The target is a TetR family transcriptional regulator from Mycobacteriales.

Target sequence: MGMAEPTDDPPRRLPRGPHRLDPAVVAASQRVRLLDAVVDLVAERGFAPVRVADVIERAGISRKTFYEHFSNKEDCFVSALDYYTQLLDTAVVDAAVAQEAPLDRLRAGYRALLGALAARPALARVYAVAAPEAGQAARERRAAWLESSVRRLRTLYAETIPPTGNGRPELPDHVARAIVGAVDALVVHHLETRGASSLEELVPTVTDVARQLMDARIASPGD

Starting minibinder: MRRRGRVSAREFAEALKRAMGEAPPSSRRDDRRRRESRRLVRGILRFVEEAAERGESLSRDDVRSFIALLAAYSPEEYRPIRRALREVLREAAR

Predicted structure:
Amino acid sequence: MGMAEPTDDPPRRLPRGPHRLDPAVVAASQRVRLLDAVVDLVAERGFAPVRVADVIERAGISRKTFYEHFSNKEDCFVSALDYYTQLLDTAVVDAAVAQEAPLDRLRAGYRALLGALAARPALARVYAVAAPEAGQAARERRAAWLESSVRRLRTLYAETIPPTGNGRPELPDHVARAIVGAVDALVVHHLETRGASSLEELVPTVTDVARQLMDARIASPGD
Amino acid sequence: MRRRGRVSAREFAEALKRAMGEAPPSSRRDDRRRRESRRLVRGILRFVEEAAERGESLSRDDVRSFIALLAAYSPEEYRPIRRALREVLREAAR
């Protein structure tokens, strides 16, 4: 068992005090602890050898409570992918909308994304490696995240570029997909060669890749 | 004496209440996720108000836990709440 590094990430446990927490807060915390546990275990061992018993032991949660939230380990892991992609998405959007200039929005979004992955190496490994190998539902969730990234990039572009006489210009779909694909490949390569903790070093590179591709004239498929 | 990096429970409760009052949810229909989010926000507020009545402070980890829970259950309409709480955390680090 390796030692966890100290970080500034959100902690995984609720505060303890003399007052009883509201049942809704307790239930939300239990669900997040199970999601955290399955991510950590899958990052350590891969998906196939992980069992419900491992997840509940890691989380400090009863088997009964596990089955109140999830049907099986696959449901738990897919739910973890949904949760963490939403958490990342929220962090990216919150960071980007806090900026006004187009380049600052893009940079802030990538810093939020890469910073969150750097702060949680288990999540980076799950995103890059384990999800593609964990079955159809997990592959679909990763594909959905990439599609959401394409949509978000196109939305950012539309909000940044003033309307023309024929309406608001759109970032072409193939360009948005190329940007998302390039960033994904750079992240995967960085994880394989330098590890997750230094992912923020990519922020200038991925920001510049995105900016240059947005400015470029790139032939559409089928032309 | 308040230690560096601790968050006054009273200040947290006040920031949370201010954020809750600034922008009501925009949905015309109440769904399960929105109901769960509202219950979560109220549960957090109750806990922090009780701590404030006792003159207690919250650790940075406690505040981060609450922000993480809200990020998971609070869609975009609760963004002002999350932003306000991040500001409280940032001020406590100064």
């Amino acid at each position: 068992m390796g030692m966890a590094e100290p970080t500034d990430d959100p902690p995984r446990r609720l505060p303890r005090g003399p007052h009883r927490l509201d049942p809704a807060v307790v239930a939300a915390s239990q669900r997040v602890r199970l999601l955290d546990a399955v991510v950590d275990l899958v990052a350590e061992r891969g998906f196939a050898p992980v069992r419900v018993a491992d997840v509940i032991e890691r989380a400090g949660i009863s088997r009964k409570t596990f089955y109140e939230h999830f049907s099986n380990k696959e449901d738990c892991f897919v739910s973890a992918l949904d949760y963490y992609t939403q958490l990342l998405d929220t962090a990216v959007v919150d960071a980007a909308v806090a900026q006004e200039a187009p380049l600052d929005r893009l940079r802030a979004g990538y810093r939020a994304l890469l910073g969150a992955l750097a702060a949680r190496p288990a999540l980076a490994r799950v995103y890059a490696v384990a999800a593609p190998e964990a079955g159809q539902a997990a592959r679909e969730r990763r594909a959905a995240w990439l599609e959401s990234s394409v949509r978000r990039l196109r939305t950012l572009y539309a909000e940044t570029i003033p309307p023309t006489g024929n309406g608001r210009p759109e970032l072409p779909d193939h360009v948005a997909r190329a940007i998302v694909g390039a960033v994904d490949a750079l992240v995967v390569h960085h994880l394989e060669t330098r590890g997750a903790s230094s992912l923020e070093e990519l922020v200038p590179t991925v920001t510049d890749v995105a900016r240059q591709l947005m400015d470029a004239r790139i032939a559409s498929p089928g032309d | 004496m308040r230690r560096r990096g601790r968050v006054s429970a009273r200040e947290f409760a006040e920031a949370l209440k201010r954020a809750m009052g600034e922008a009501p949810p925009s949905s015309r229909r109440d769904d399960r996720r929105r109901r769960e989010s509202r219950r979560l926000v109220r549960g957090i507020l109750r806990f922090v108000e009780e701590a404030a009545e006792r003159g207690e402070s919250l650790s940075r980890d406690d505040v981060r836990s609450f922000i993480a829970l809200l990020a998971a259950y609070s869609p975009e309409e609760y963004r002002p709440i999350r932003r306000a709480l991040r500001e409280v955390l940032r001020e406590a680090a100064r």

Every structure and binding outcome here is a prediction from a modelled interface, not a measurement.

## Trial 1

L69->F changes a leucine in binder helix 3 that rests against target A28. The modelled interaction gets weaker, and the variant cannot be placed reliably. The rigid ring may be too bulky for this spot, so the starting design remains the running best.

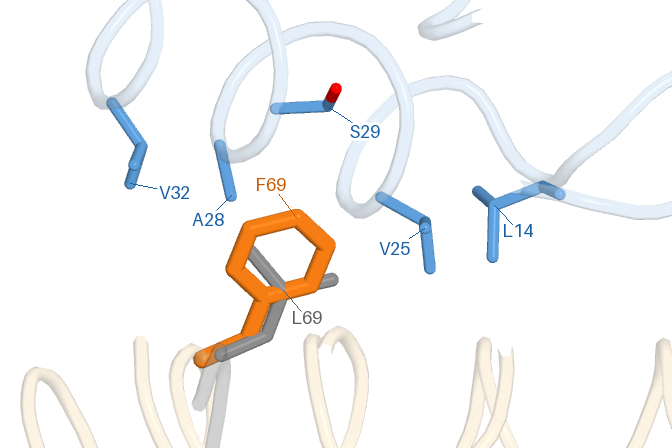
L69->F beside target V25, A28 and S29, with the old side chain gray, the new one orange and target residues blue. Each close-up shows one of several predicted models, with close polar atoms joined by dashes; the text follows the consensus of the predictions, so the two can differ.

## Trial 2

F47->I + E56->S replaces a helix 2 phenylalanine lying against target L21 and a loop glutamate with no lasting target contact. The modelled interaction gets much stronger, and this becomes the running best. The binder shifts, leaving I47 grazing target D22 and V25 and S56 still unengaged. The new placement may matter more than either side chain's contacts, and neither mutation can be credited alone.

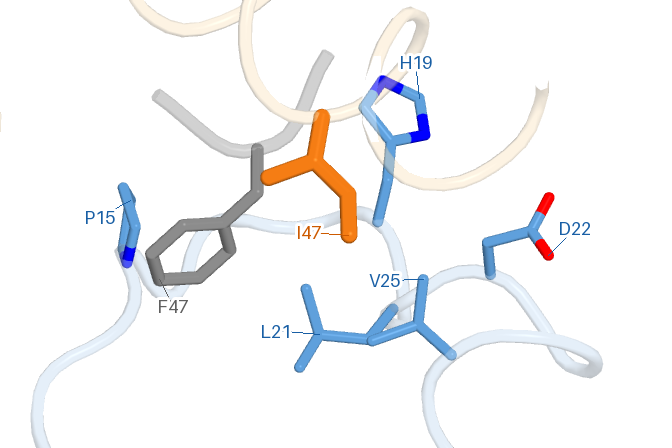
F47->I near target L21, D22 and V25.

## Trial 3

In D61->S + R82->K, the helix 3 aspartate has no steady partner, while the helix 4 arginine brushes target Q86 and T90. The pair weakens the modelled interaction and is dropped. S61 skims target R13, K82 hydrogen-bonds to target Q86, and binder A71 and R90 gain contacts, none of which explains the loss.

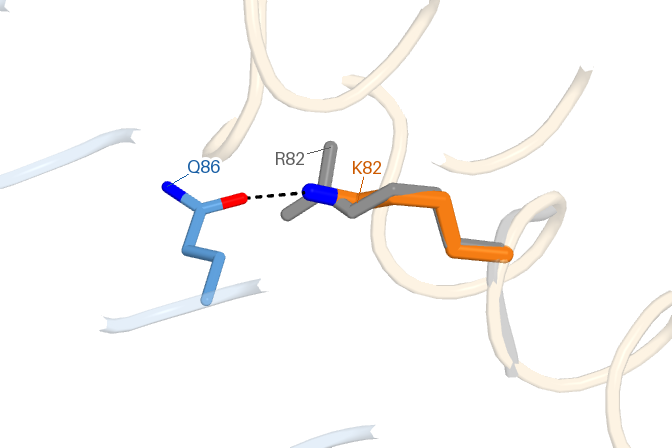
R82->K beside target Q86, with the old binder laid onto the new pose.

## Trial 4

L40->F + A72->Y + R86->K spans three helices. Binder L40 sits against target V25 and A28. Binder A72 contacts target R31 and Y83, its backbone hydrogen-bonding to R31. Binder R86 lies on target T90 and forms a salt bridge with D94.

The modelled interaction gets far weaker, with no dependable placement, and all three are discarded. Crowding by tyrosine at 72 is plausible, but the mutations are not separated.

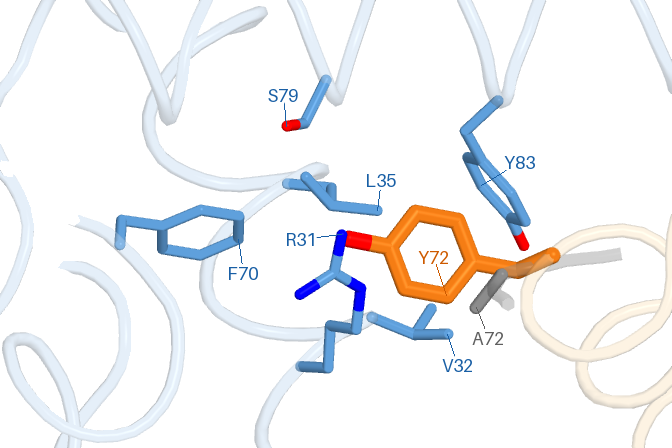
A72->Y among target R31, V32, L35 and Y83, with the variant laid onto the earlier design's pose.

## Trial 5

I44->V + A71->K alters a helix 2 isoleucine just reaching target V25 and a helix 3 alanine nestled against target Y83 and L87. A large weakening of the modelled interaction follows, and the running best stands. The binder's position becomes uncertain. A long, charged lysine may suit that hydrophobic patch poorly, though the valine could contribute.

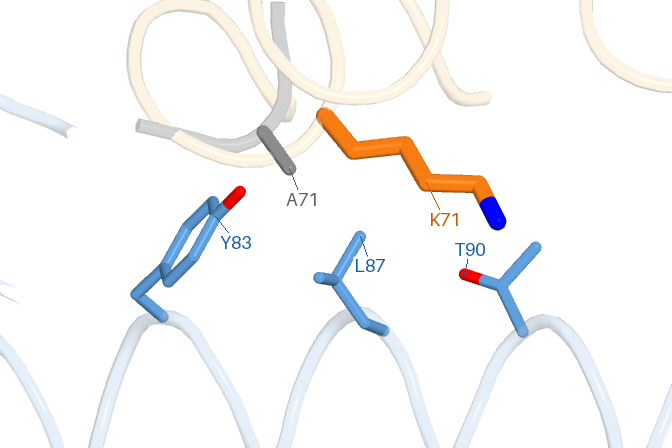
A71->K near target Y83, L87 and T90, with the variant laid onto the earlier design's pose.

## Trial 6

P75->I replaces a loop proline that leans on target Q86. This mutation makes the modelled interaction much stronger and joins the running best. I75 itself has no steady target contact, but binder R82 gains a hydrogen bond to target Q86, and binder R33 no longer sits near the like-charged target R31. Removing proline's backbone constraint may let the binder settle more favorably.

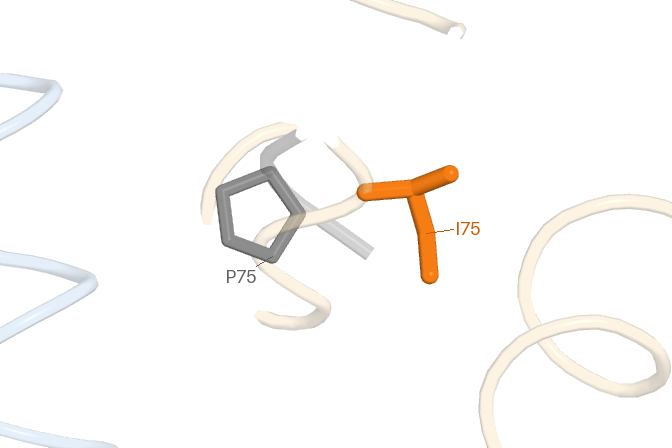
P75->I, with the old binder laid onto the new pose and no target residue close enough to draw.

## Trial 7

E50->R reverses the charge of a helix 2 residue with no lasting target contact. The modelled interaction is essentially unchanged, so the glutamate stays. The arginine finds no partner either, which probably explains the indifference. Elsewhere, binder I47 gains target V25 while binder S65 loses target P15.

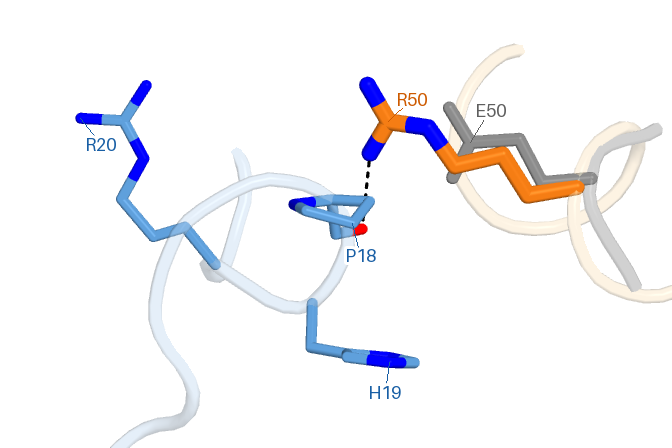
E50->R near target P18, H19 and R20.

## Trial 8

E36->T + L69->M + Y73->H changes an unengaged helix 2 glutamate, the leucine now against target P15, A28 and S29, and a loop tyrosine resting on target A28 and R31. The modelled interaction comes out weaker, and none is kept.

The binder shifts: M69 trades target P15 for V25, H73 only grazes tyrosine's former partners, and T36 stays unengaged. The smaller histidine may cover this surface less well, although the methionine could share responsibility.

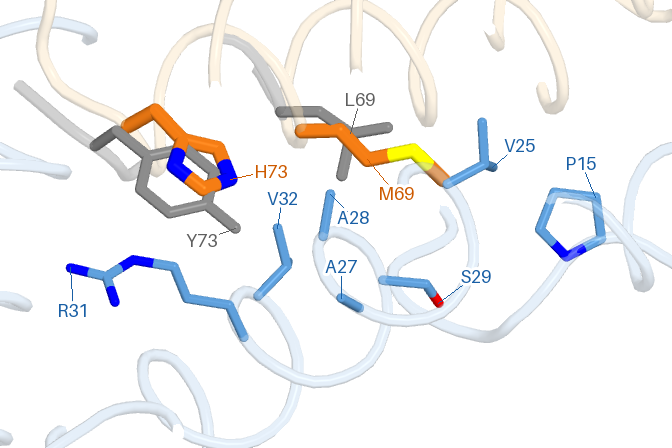
L69->M + Y73->H around target V25, A28, S29 and R31.

## Trial 9

E50->R + S65->T pairs the charge reversal with a change in helix 3, where serine hydrogen-bonds to the backbone of target R13 and touches L14 and P15. The modelled interaction holds about level, as does the running best. R50 again has no partner, and T65 retains only target P15. The serine's hydrogen bond therefore looks dispensable here.

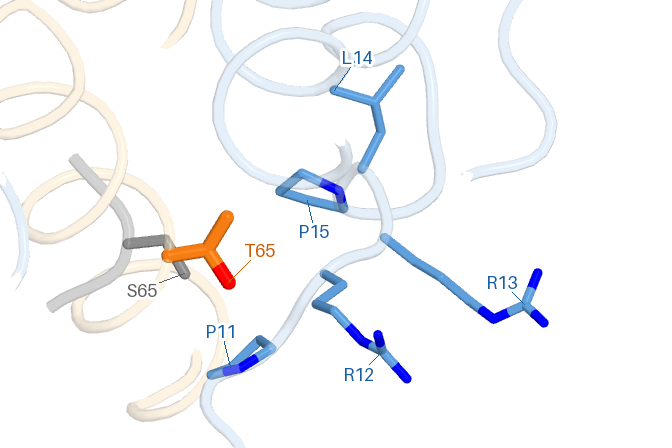
S65->T beside target R13, L14 and P15.

## Trial 10

G43->R + R86->Y + R90->Y replaces a helix 2 glycine skimming target D22 and two helix 4 arginines that form salt bridges with target D94. Binder R86 also hydrogen-bonds to target T90, and binder R90 touches target V97.

The modelled interaction gets much weaker, and the set is dropped. R43 gains a salt bridge with target D22. Y86 hydrogen-bonds to target T90 and the Q86 backbone, and Y90 keeps target V97, but neither neutral ring pairs with D94. That lost charge pairing likely outweighs the gains.

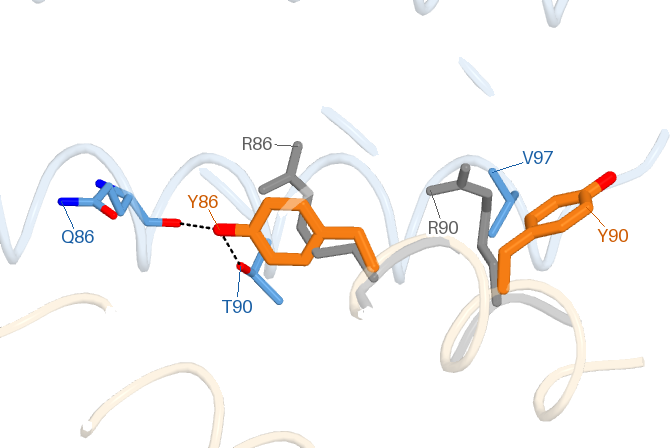
R86->Y + R90->Y near target Q86, T90 and V97, with the old binder laid onto the new pose.

## Trial 11

L40->F + G43->T + F66->Y changes the leucine on target V25 and A28, the glycine near target D22, and a helix 3 phenylalanine against target P15. Together they weaken the modelled interaction and are not retained. F40 adds target A24 and T43 meets target D22 and A24, but Y66 leaves P15 and only brushes target H19. Losing the ring-against-proline contact is one possible cause.

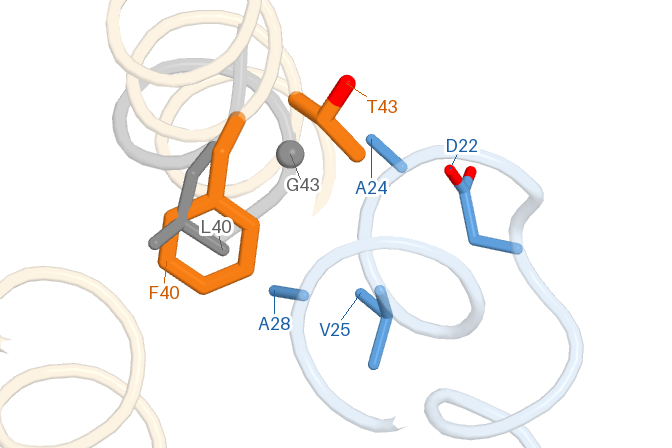
L40->F + G43->T beside target D22, A24, V25 and A28.

## Trial 12

A72->L enlarges the alanine that touches target Y83 and hydrogen-bonds through its backbone to target R31. The modelled interaction gets weaker, so alanine stays. Leucine reaches target A28, R31, V32 and Y83, but the hydrogen bond disappears, binder L69 loses target S29, and binder Y73 loses target A28. The extra bulk appears to lever its neighbors away.

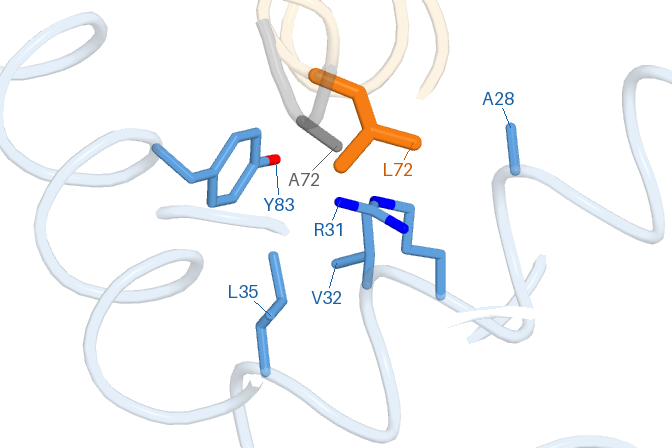
A72->L among target A28, R31, V32 and Y83.

## Trial 13

E36->R swaps the charge of a helix 2 glutamate with no steady partner. There is no appreciable change in the modelled interaction, and the mutation is left behind. R36 hydrogen-bonds to the backbone of target E68 and binder Y73 gains target H69, while binder S65 loses target P15. These changes may offset one another.

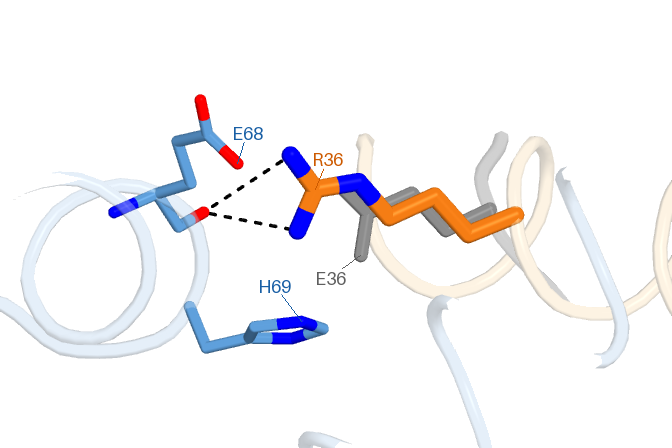
E36->R near target E68 and H69.

## Trial 14

I47->Y + S65->T + A68->Q alters the isoleucine now against target H19 and D22, the serine along target R13 to P15, and a helix 3 alanine grazing target Y83 and L87. The modelled interaction gets stronger, and all three enter the running best.

Y47 lies against target P15 and L21, T65 keeps the hydrogen bond to target R13's backbone, and Q68 hydrogen-bonds to target Y83. Binder A72 gains target A28, and binder S74 bonds to target Y83's backbone. Since threonine made little difference in trial 9, the ring's hydrophobic contacts or glutamine's polar reach are likelier causes, though neither is isolated.

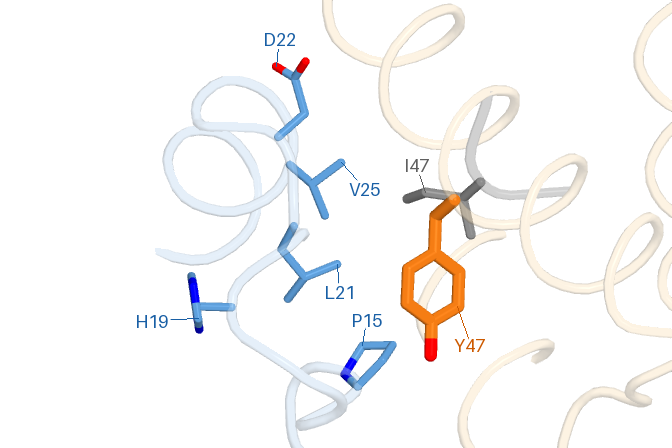
I47->Y near target P15, H19 and L21.

## Trial 15

A72->K + R79->I replaces the alanine against target A28 and R31 and a helix 4 arginine that touches target Q86 and forms a salt bridge with D89. The modelled interaction weakens sharply, no trustworthy placement emerges, and both are dropped. Lysine may bring bulk and positive charge too near target R31, while isoleucine cannot pair with an aspartate. Either could be responsible.

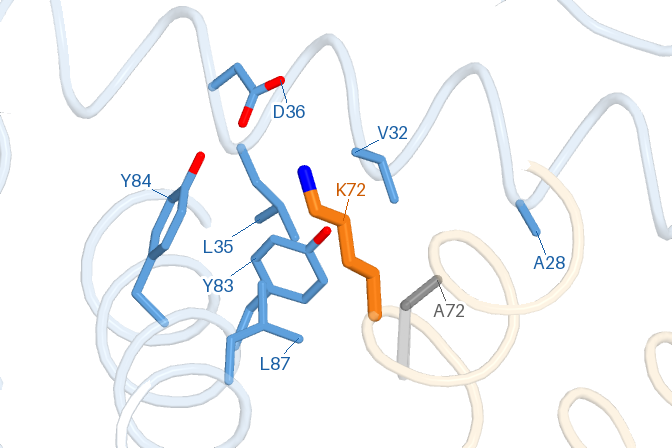
A72->K among target A28, V32, L35 and Y83, with the variant laid onto the earlier design's pose.

## The overall best

The trial 14 design is best overall, carrying F47->Y + E56->S + S65->T + A68->Q + P75->I. Its modelled interaction is much stronger than the starting design's.

Final minibinder: MRRRGRVSAREFAEALKRAMGEAPPSSRRDDRRRRESRRLVRGILRYVEEAAERGSSLSRDDVRTFIQLLAAYSIEEYRPIRRALREVLREAAR

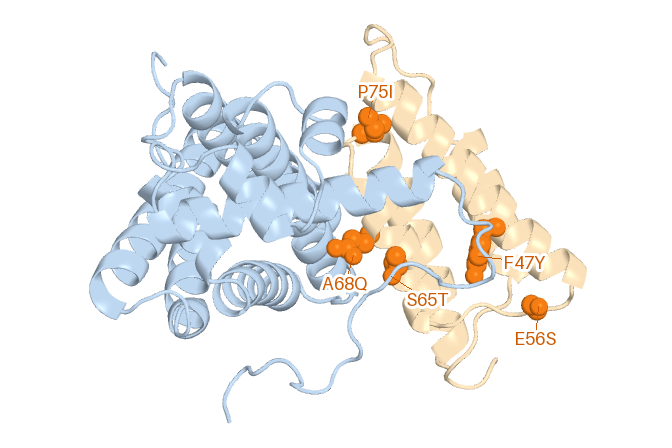
The final complex, with the target pale blue, the binder pale orange and side chains that differ from the start as orange spheres.

## What the predictions favor

The predictions favor a close hydrophobic fit along target P15, L21, V25 and A28, supplied by rings at binder 47, 66 and 73 and leucines at 40 and 69. Binder 71 and 72 appear to need small side chains: every variant enlarging either alanine fares worse, even when contacts multiply.

Polar residues border this patch. Binder Q68 and S74 hydrogen-bond to target Y83, and a serine or threonine at binder 65 can reach target R13's backbone. Arginines suit the acidic and polar surface: binder R46 pairs with target D22, R79 with D89, and R83 and R86 with D94, while binder R82 bonds to target Q86 and T90.

The binder's loop does better with isoleucine than proline at 75, and charge reversals at binder 36 and 50 offer little. The predictions argue against phenylalanine at binder 69 and, less directly, against replacing the helix 4 arginines or putting positive charge near target R31.